Sequence variants of a minibinder against human cell adhesion molecule 3

The target is an Ig-like C2-type domain of human cell adhesion molecule 3.

Target sequence: PQKPIITGYKSSLREKDTATLNCQSSGSKPAARLTWRKGDQELHGEPTRIQEDPNGKTFTVSSSVTFQVTREDDGASIVCSVNHESLKGADRSTSQRIE

Starting minibinder sequence: SEMIMMRIRELQRRIRNSREAIRDNRERLRELLEMRAELMAEGPEANRFRLAVVEQAIRESQENIRRGQMRLRMRQMQLRMAMAMA

Here is the predicted structure of the unmutated complex.
């Protein structure tokens, strides 16, 4: 599976604003799994959505997470990780730092 | 006063966080541009949906860098003002 891509982060977010982030990874077979965390704390996003790629052979997986921004979040990182058997435990991830 | 010193320390922390966020976003933009180049080389039509997501992420990263730089300058100005009051 491809390295995940996070979209939806707006740097103008303020304390008490609600943020919704999306994570997507393409090219896995069977479909990969996506997980979220903030720092070391697991975030429970929406269940991974699975869509067949246009090639008919691989899948694109996506997940969304919504959370309220707090003052403690300044400088924390939101991480989306993709796990798949082909990676043999070497998950691929991407992160977005919160300001 | 103690309040002014607390303000100074908080501004210094926010400035450090802002610098780290800008650095992280620049690194991410570089990685996204490399990914875009790879997808283009493989075939832009075959990768059209993946390219659309990467291009959205590029636009978001560029905007986040611009806003982050503005925020950093504002926080640096606030720090200079607070230090002048101490």

All structures and all effects of substitution described here are computational predictions rather than measurements.

The first design carries Ala21Phe in helix 1 of the binder, where the alanine rests against target Arg97 and Glu99. Predicted affinity is higher, and this design becomes the baseline. The phenylalanine keeps both contacts and also reaches target Tyr9, so the gain plausibly comes from a larger nonpolar side chain covering more of this patch.

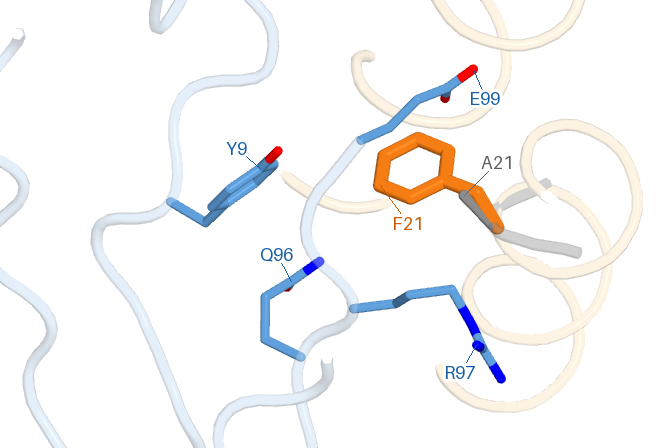
Ala21Phe beside target Tyr9, Arg97 and Glu99, with the old side chain in gray, the new one in orange and target residues in blue. Here and below, any dashes link polar atoms that lie close in one sampled model; some don't hold up in repeat predictions, and the text doesn't count them.

In helix 2, Arg67His replaces an arginine that hydrogen-bonds to target Ser11 and lies against both Ser11 and Ser12. The design ranks about level with the baseline and is not adopted. Histidine loses Ser12 but preserves the interactions with Ser11, which may be all that this position needs to supply.

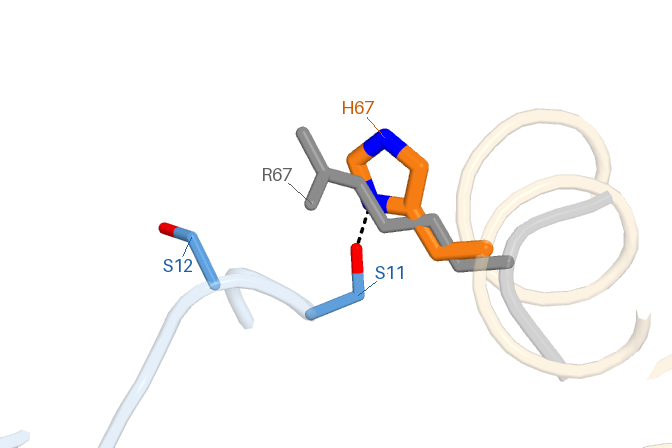
Arg67His near target Ser11 and Ser12.

Phe21Asn puts a small amide in place of the ring that contacts target Tyr9, Arg97 and Glu99. This design is expected to be a weaker binder. It cannot be placed reliably on the target, so the loss of nonpolar surface is only a likely explanation.

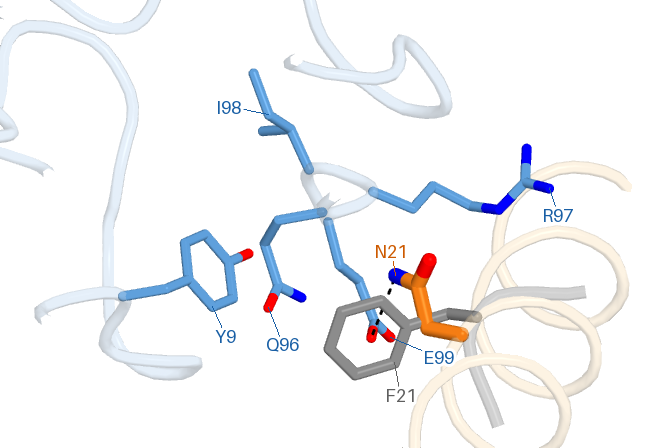
Phe21Asn with target Tyr9 and the stretch from Gln96 to Glu99.

Phe21Arg offers the same three target residues a long, positively charged side chain. It is predicted to impair binding, and Phe21 stays. The bound arrangement is again uncertain, but any attraction to target Glu99 apparently fails to make up for exchanging a nonpolar group for a charged one.

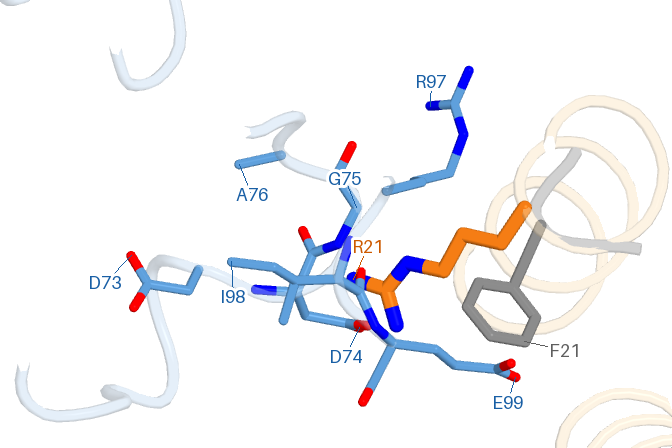
Phe21Arg laid onto the earlier design's pose, near target Asp73 to Ala76 and Arg97 to Glu99.

Ser18Thr adds a methyl group to a helix 1 residue that hydrogen-bonds to target Glu99. Predicted affinity is essentially unchanged, and the baseline keeps its serine. Threonine retains the hydroxyl group and the hydrogen bond, and its additional packing against Glu99 seems to matter little.

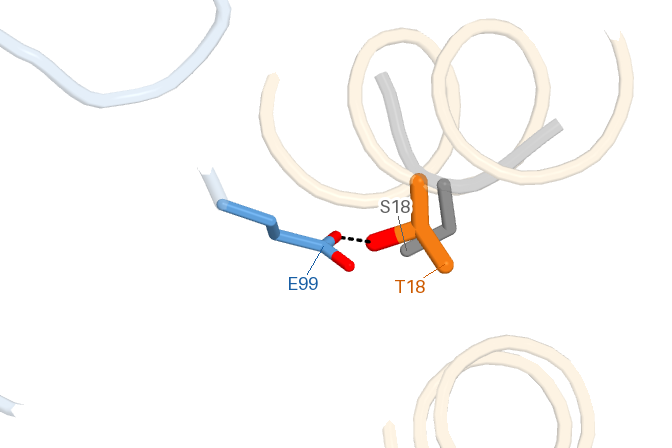
Ser18Thr next to target Glu99.

Glu60Pro falls within helix 2, where the glutamate lies against target Thr7 and Gly8 and hydrogen-bonds to the Gly8 backbone. The design ranks far lower, with no dependable model of the complex. Proline cannot reproduce that side-chain bond and lacks the backbone NH needed inside a helix, so it probably both removes an anchor and distorts the scaffold.

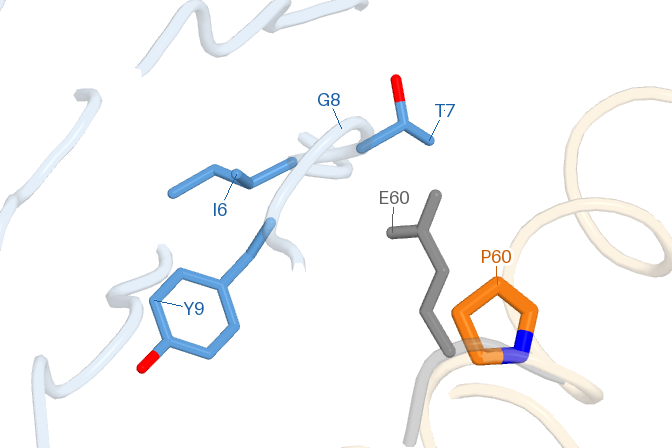
Glu60Pro alongside target Ile6, Thr7, Gly8 and Tyr9.

Arg48Pro sits at the start of helix 2, replacing an arginine with no persistent target contact. Predicted affinity is much higher, and the substitution joins Phe21 in the baseline. Pro48 rests against target Pro54, while binder Asn47 gains a hydrogen bond to target Asp53 and binder Phe49 now reaches target Gln51 and Thr60. The first turn of a helix does not need a backbone NH, and proline's rigidity there may hold this end of the binder against the target loop.

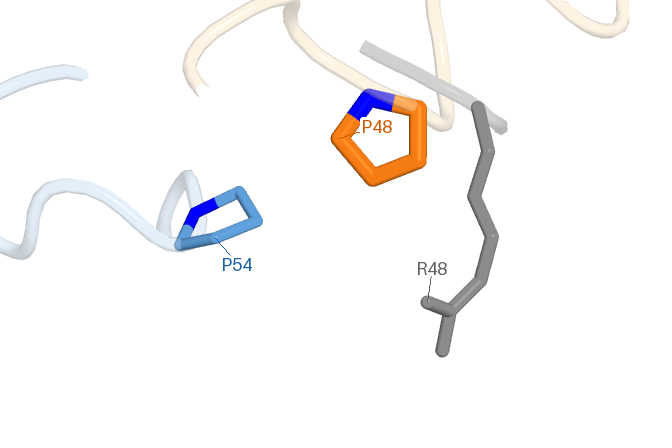
Arg48Pro and target Pro54.

The next design combines Phe21Lys, Asp24Gln and Val53Tyr. In the baseline, Phe21 covers its patch around target Tyr9, Asp24 in helix 1 forms a salt bridge with target Arg97, and Val53 in helix 2 contacts target Ile5 and Gln24. The combination is expected to be a much weaker binder. Lys21 keeps only target Glu99, and binder Gln24 merely grazes Arg97. Tyr53 adds hydrogen bonds to target Thr7 and to the backbone at Ile5 and Asn22. The losses along helix 1 may outweigh these additions, although the three effects cannot be separated.

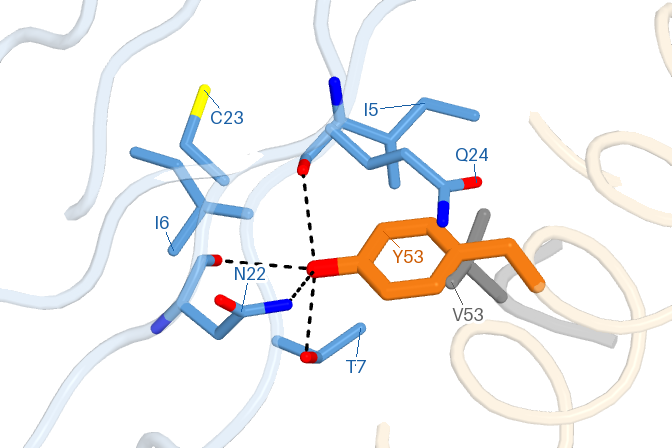
Val53Tyr among target Ile5, Thr7, Asn22 and Gln24.

Glu10Tyr, Glu20Gln and Asn25His are made together in helix 1. Glu10 and Asn25 only brush target Arg71 and Gln96, respectively, whereas Glu20 forms a salt bridge with target Arg97. The design ranks lower. His25 gains a hydrogen bond to Gln96, but Tyr10 finds no stable partner and Gln20 is left in marginal contact with Arg97. The missing charge pair is a reasonable explanation, though it is not tested alone.

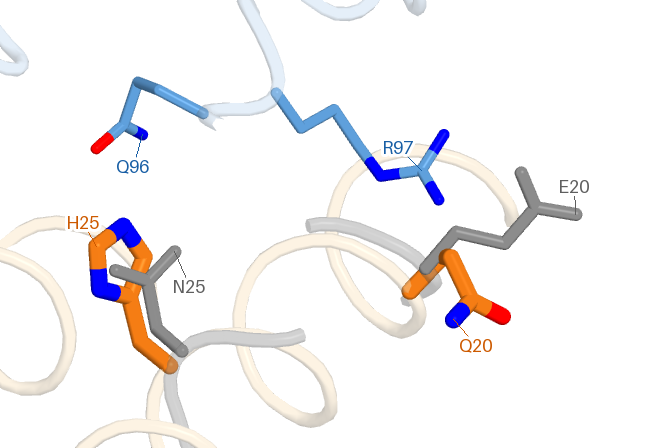
Glu20Gln and Asn25His with target Gln96 and Arg97.

Glu10Asp, Arg28Lys and Glu60Asp each shorten a side chain while keeping its charge. Beforehand, Glu10 skims target Arg71, Arg28 in helix 1 hydrogen-bonds to target Gln96, and Glu60 engages target Thr7 and Gly8. Together they are predicted to improve binding, and all three enter the baseline. Asp10 has no lasting contact, Lys28 bonds to target Thr94 and the Ser95 backbone, and Asp60 keeps the bond to the Gly8 backbone. Binder Arg14 and Asn17 also gain interactions with target Asp74, while a few polar contacts lapse elsewhere. The helices may sit more favorably on the target, but no single substitution can be credited.

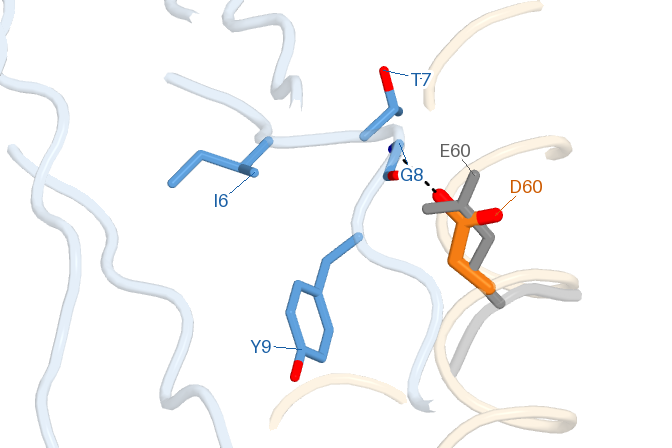
Glu60Asp beside the target segment from Ile6 to Tyr9.

Another design joins Phe21Ala, Asp24Glu and Val53Ala. Phe21 now touches target Tyr9, Ser11, Arg97, Ile98 and Glu99, Asp24 pairs with target Arg97, and Val53 meets target Ile5 and Gln24. Predicted affinity is about the same, so the baseline stands. Ala21 retains only Arg97 and Glu99, and Ala53 only Ile5, while Glu24 preserves the salt bridge and binder Asn25 gains a hydrogen bond to target Gln96. Given the earlier advantage of phenylalanine over alanine, either the other changes compensate or the ring matters less in this background. The contacts do not settle which.

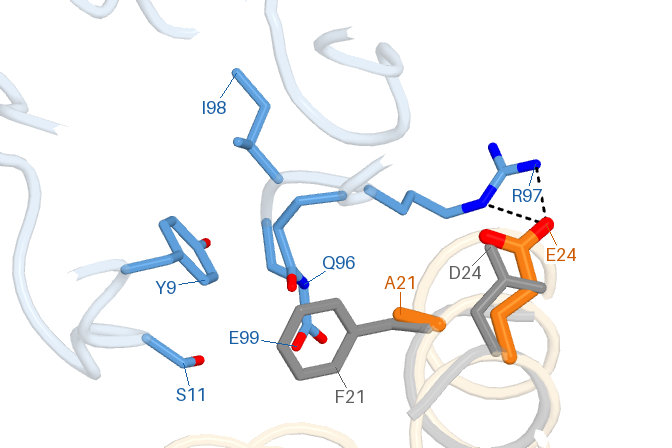
Phe21Ala and Asp24Glu near target Tyr9, Ser11 and Gln96 to Glu99.

Asp60Ser changes only the binder residue that hydrogen-bonds to the backbone of target Gly8. The result is expected to be a weaker binder. Serine makes no consistent contact with the target, which suggests that its short, neutral side chain cannot stand in for the carboxylate.

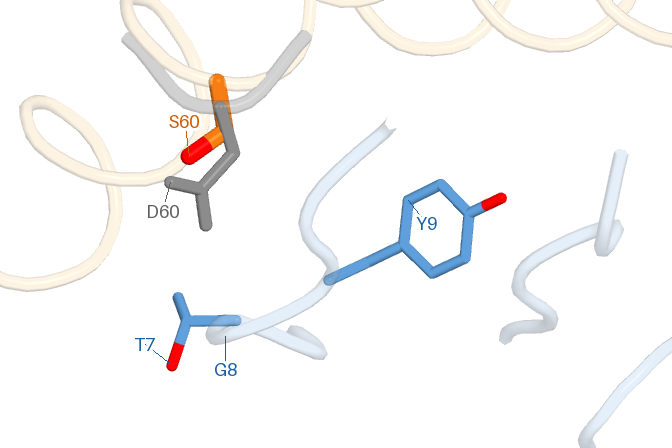
Asp60Ser with target Thr7, Gly8 and Tyr9.

Asn25Lys, Asp60Asn and Arg71Asn are introduced as a set. Asn25 lightly touches target Gln96, and Asp60 bonds to target Gly8. The binder's Arg71, in helix 2, forms a salt bridge with target Glu99, bonds to the Ser12 backbone and lies against Leu13. Predicted affinity is far lower. Lys25 hydrogen-bonds to Gln96 and Asn60 to the backbone of target Gly8 and Tyr9, but Asn71 reaches only Glu99, with a hydrogen bond in place of the salt bridge. Losing the arginine's reach and charge is a plausible cause, though the other two substitutions may contribute.

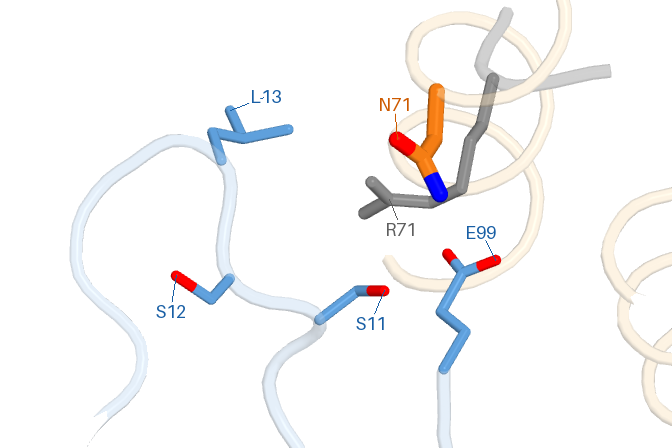
Binder Arg71Asn near target Ser11, Ser12, Leu13 and Glu99.

Gly68Lys adds a side chain in helix 2 where glycine makes only glancing contact with target Ser11 and Glu99. The design ranks lower than the baseline. Lysine contacts both residues and forms a salt bridge with Glu99, but binder Arg14 and Asn17 lose interactions around target Asp74 and Gly75. The added bulk may shift the binder enough to cost more than the new charge pair provides.

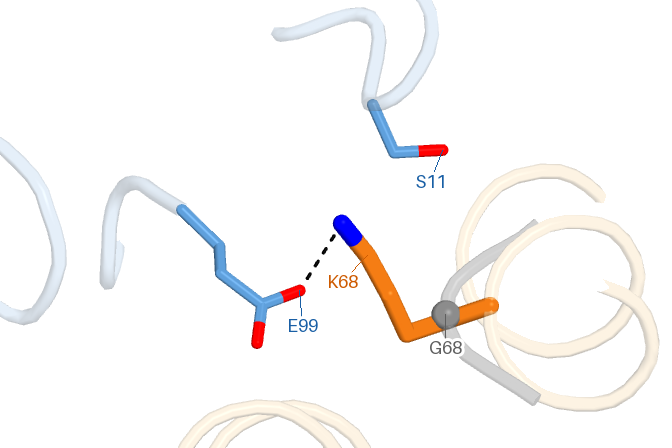
Gly68Lys with target Ser11 and Glu99.

Phe49Leu, Arg50Ser and Asp60Thr all lie in helix 2. Phe49 rests on target Gln51, Pro54 and Thr60, Arg50 hydrogen-bonds to target Gln2, and Asp60 bonds to target Gly8. The set is predicted to impair binding severely. Ser50 finds a hydrogen bond to target Ser26, but the new leucine and threonine only graze target Gln24 and Tyr9, respectively. Both the aromatic packing and the backbone anchor disappear, and either loss could contribute.

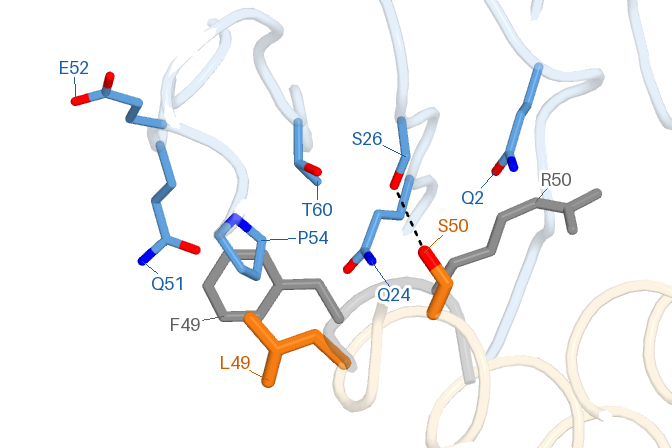
Phe49Leu and Arg50Ser among target Gln2, Gln24, Ser26, Gln51, Pro54 and Thr60.

Gly68His places a ring at the glycine that borders target Ser11 and Glu99. Predicted affinity is lower. Histidine fits against both residues, yet the same helix 1 contacts with target Asp74 and Gly75 are lost as with lysine. Two chemically different side chains giving this pattern point to size as the likely problem.

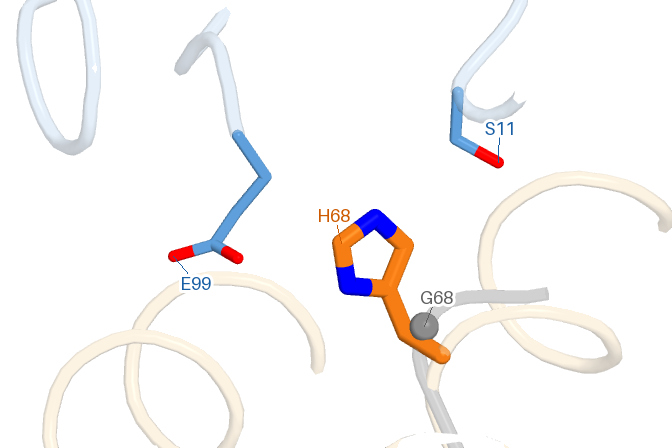
Gly68His with target Ser11 and Glu99.

Phe21Arg is also made in the current baseline, where the ring spans target Tyr9, Ser11 and Arg97 to Glu99. This design is expected to be a weaker binder. The arginine forms a salt bridge with target Asp74 but keeps only Glu99 of the ring's partners, and binder Arg14 and Asn17 lose their bonds to Asp74. It appears to abandon the patch and compete for a residue that is already engaged.

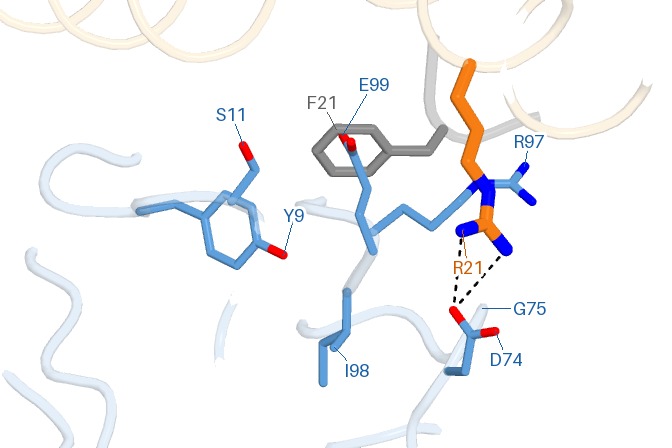
Phe21Arg near target Tyr9, Ser11, Asp74, Gly75 and Arg97 to Glu99.

The highest-ranking design carries Glu10Asp, Ala21Phe, Arg28Lys, Arg48Pro and Glu60Asp. Its interface is modelled with confidence, and its predicted affinity is much higher than that of the starting minibinder.

Final sequence: SEMIMMRIRDLQRRIRNSREFIRDNREKLRELLEMRAELMAEGPEANPFRLAVVEQAIRDSQENIRRGQMRLRMRQMQLRMAMAMA

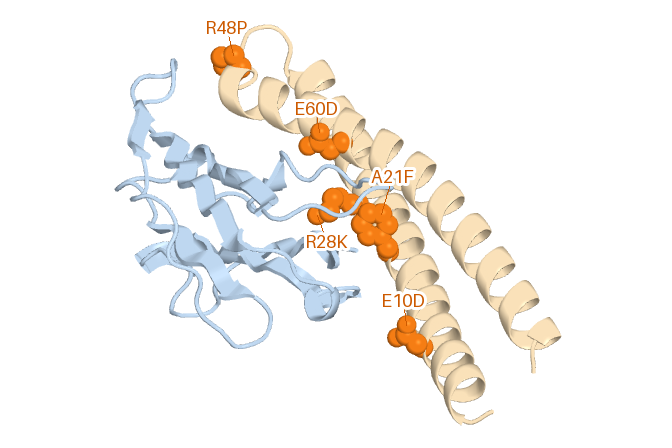
The final complex, with the target in pale blue, the binder in pale orange and the side chains that differ from the start as orange spheres.

The predictions favor a binder that combines two nonpolar contact regions with polar anchors. On helix 1, position 21 is best served by phenylalanine against target Tyr9 and Arg97 to Glu99, although alanine is tolerated in one combination. At the start of helix 2, they favor Pro48 against target Pro54. Position 60 favors an acidic side chain, aspartate or glutamate, that reaches the backbone of target Gly8. Evidence from combined substitutions, which is less certain, supports an aromatic residue at 49, acidic residues at 20 and 24 facing target Arg97, and arginine at 71 reaching target Ser12, Leu13 and Glu99.

Binder positions 18 and 67 accept threonine and histidine, respectively, with no predicted benefit. The predictions disfavor polar or positively charged residues at 21, serine or a mid-helix proline at 60, and bulky replacements for Gly68. They also caution against adding a local salt bridge or hydrogen bond at the expense of contacts elsewhere on the interface.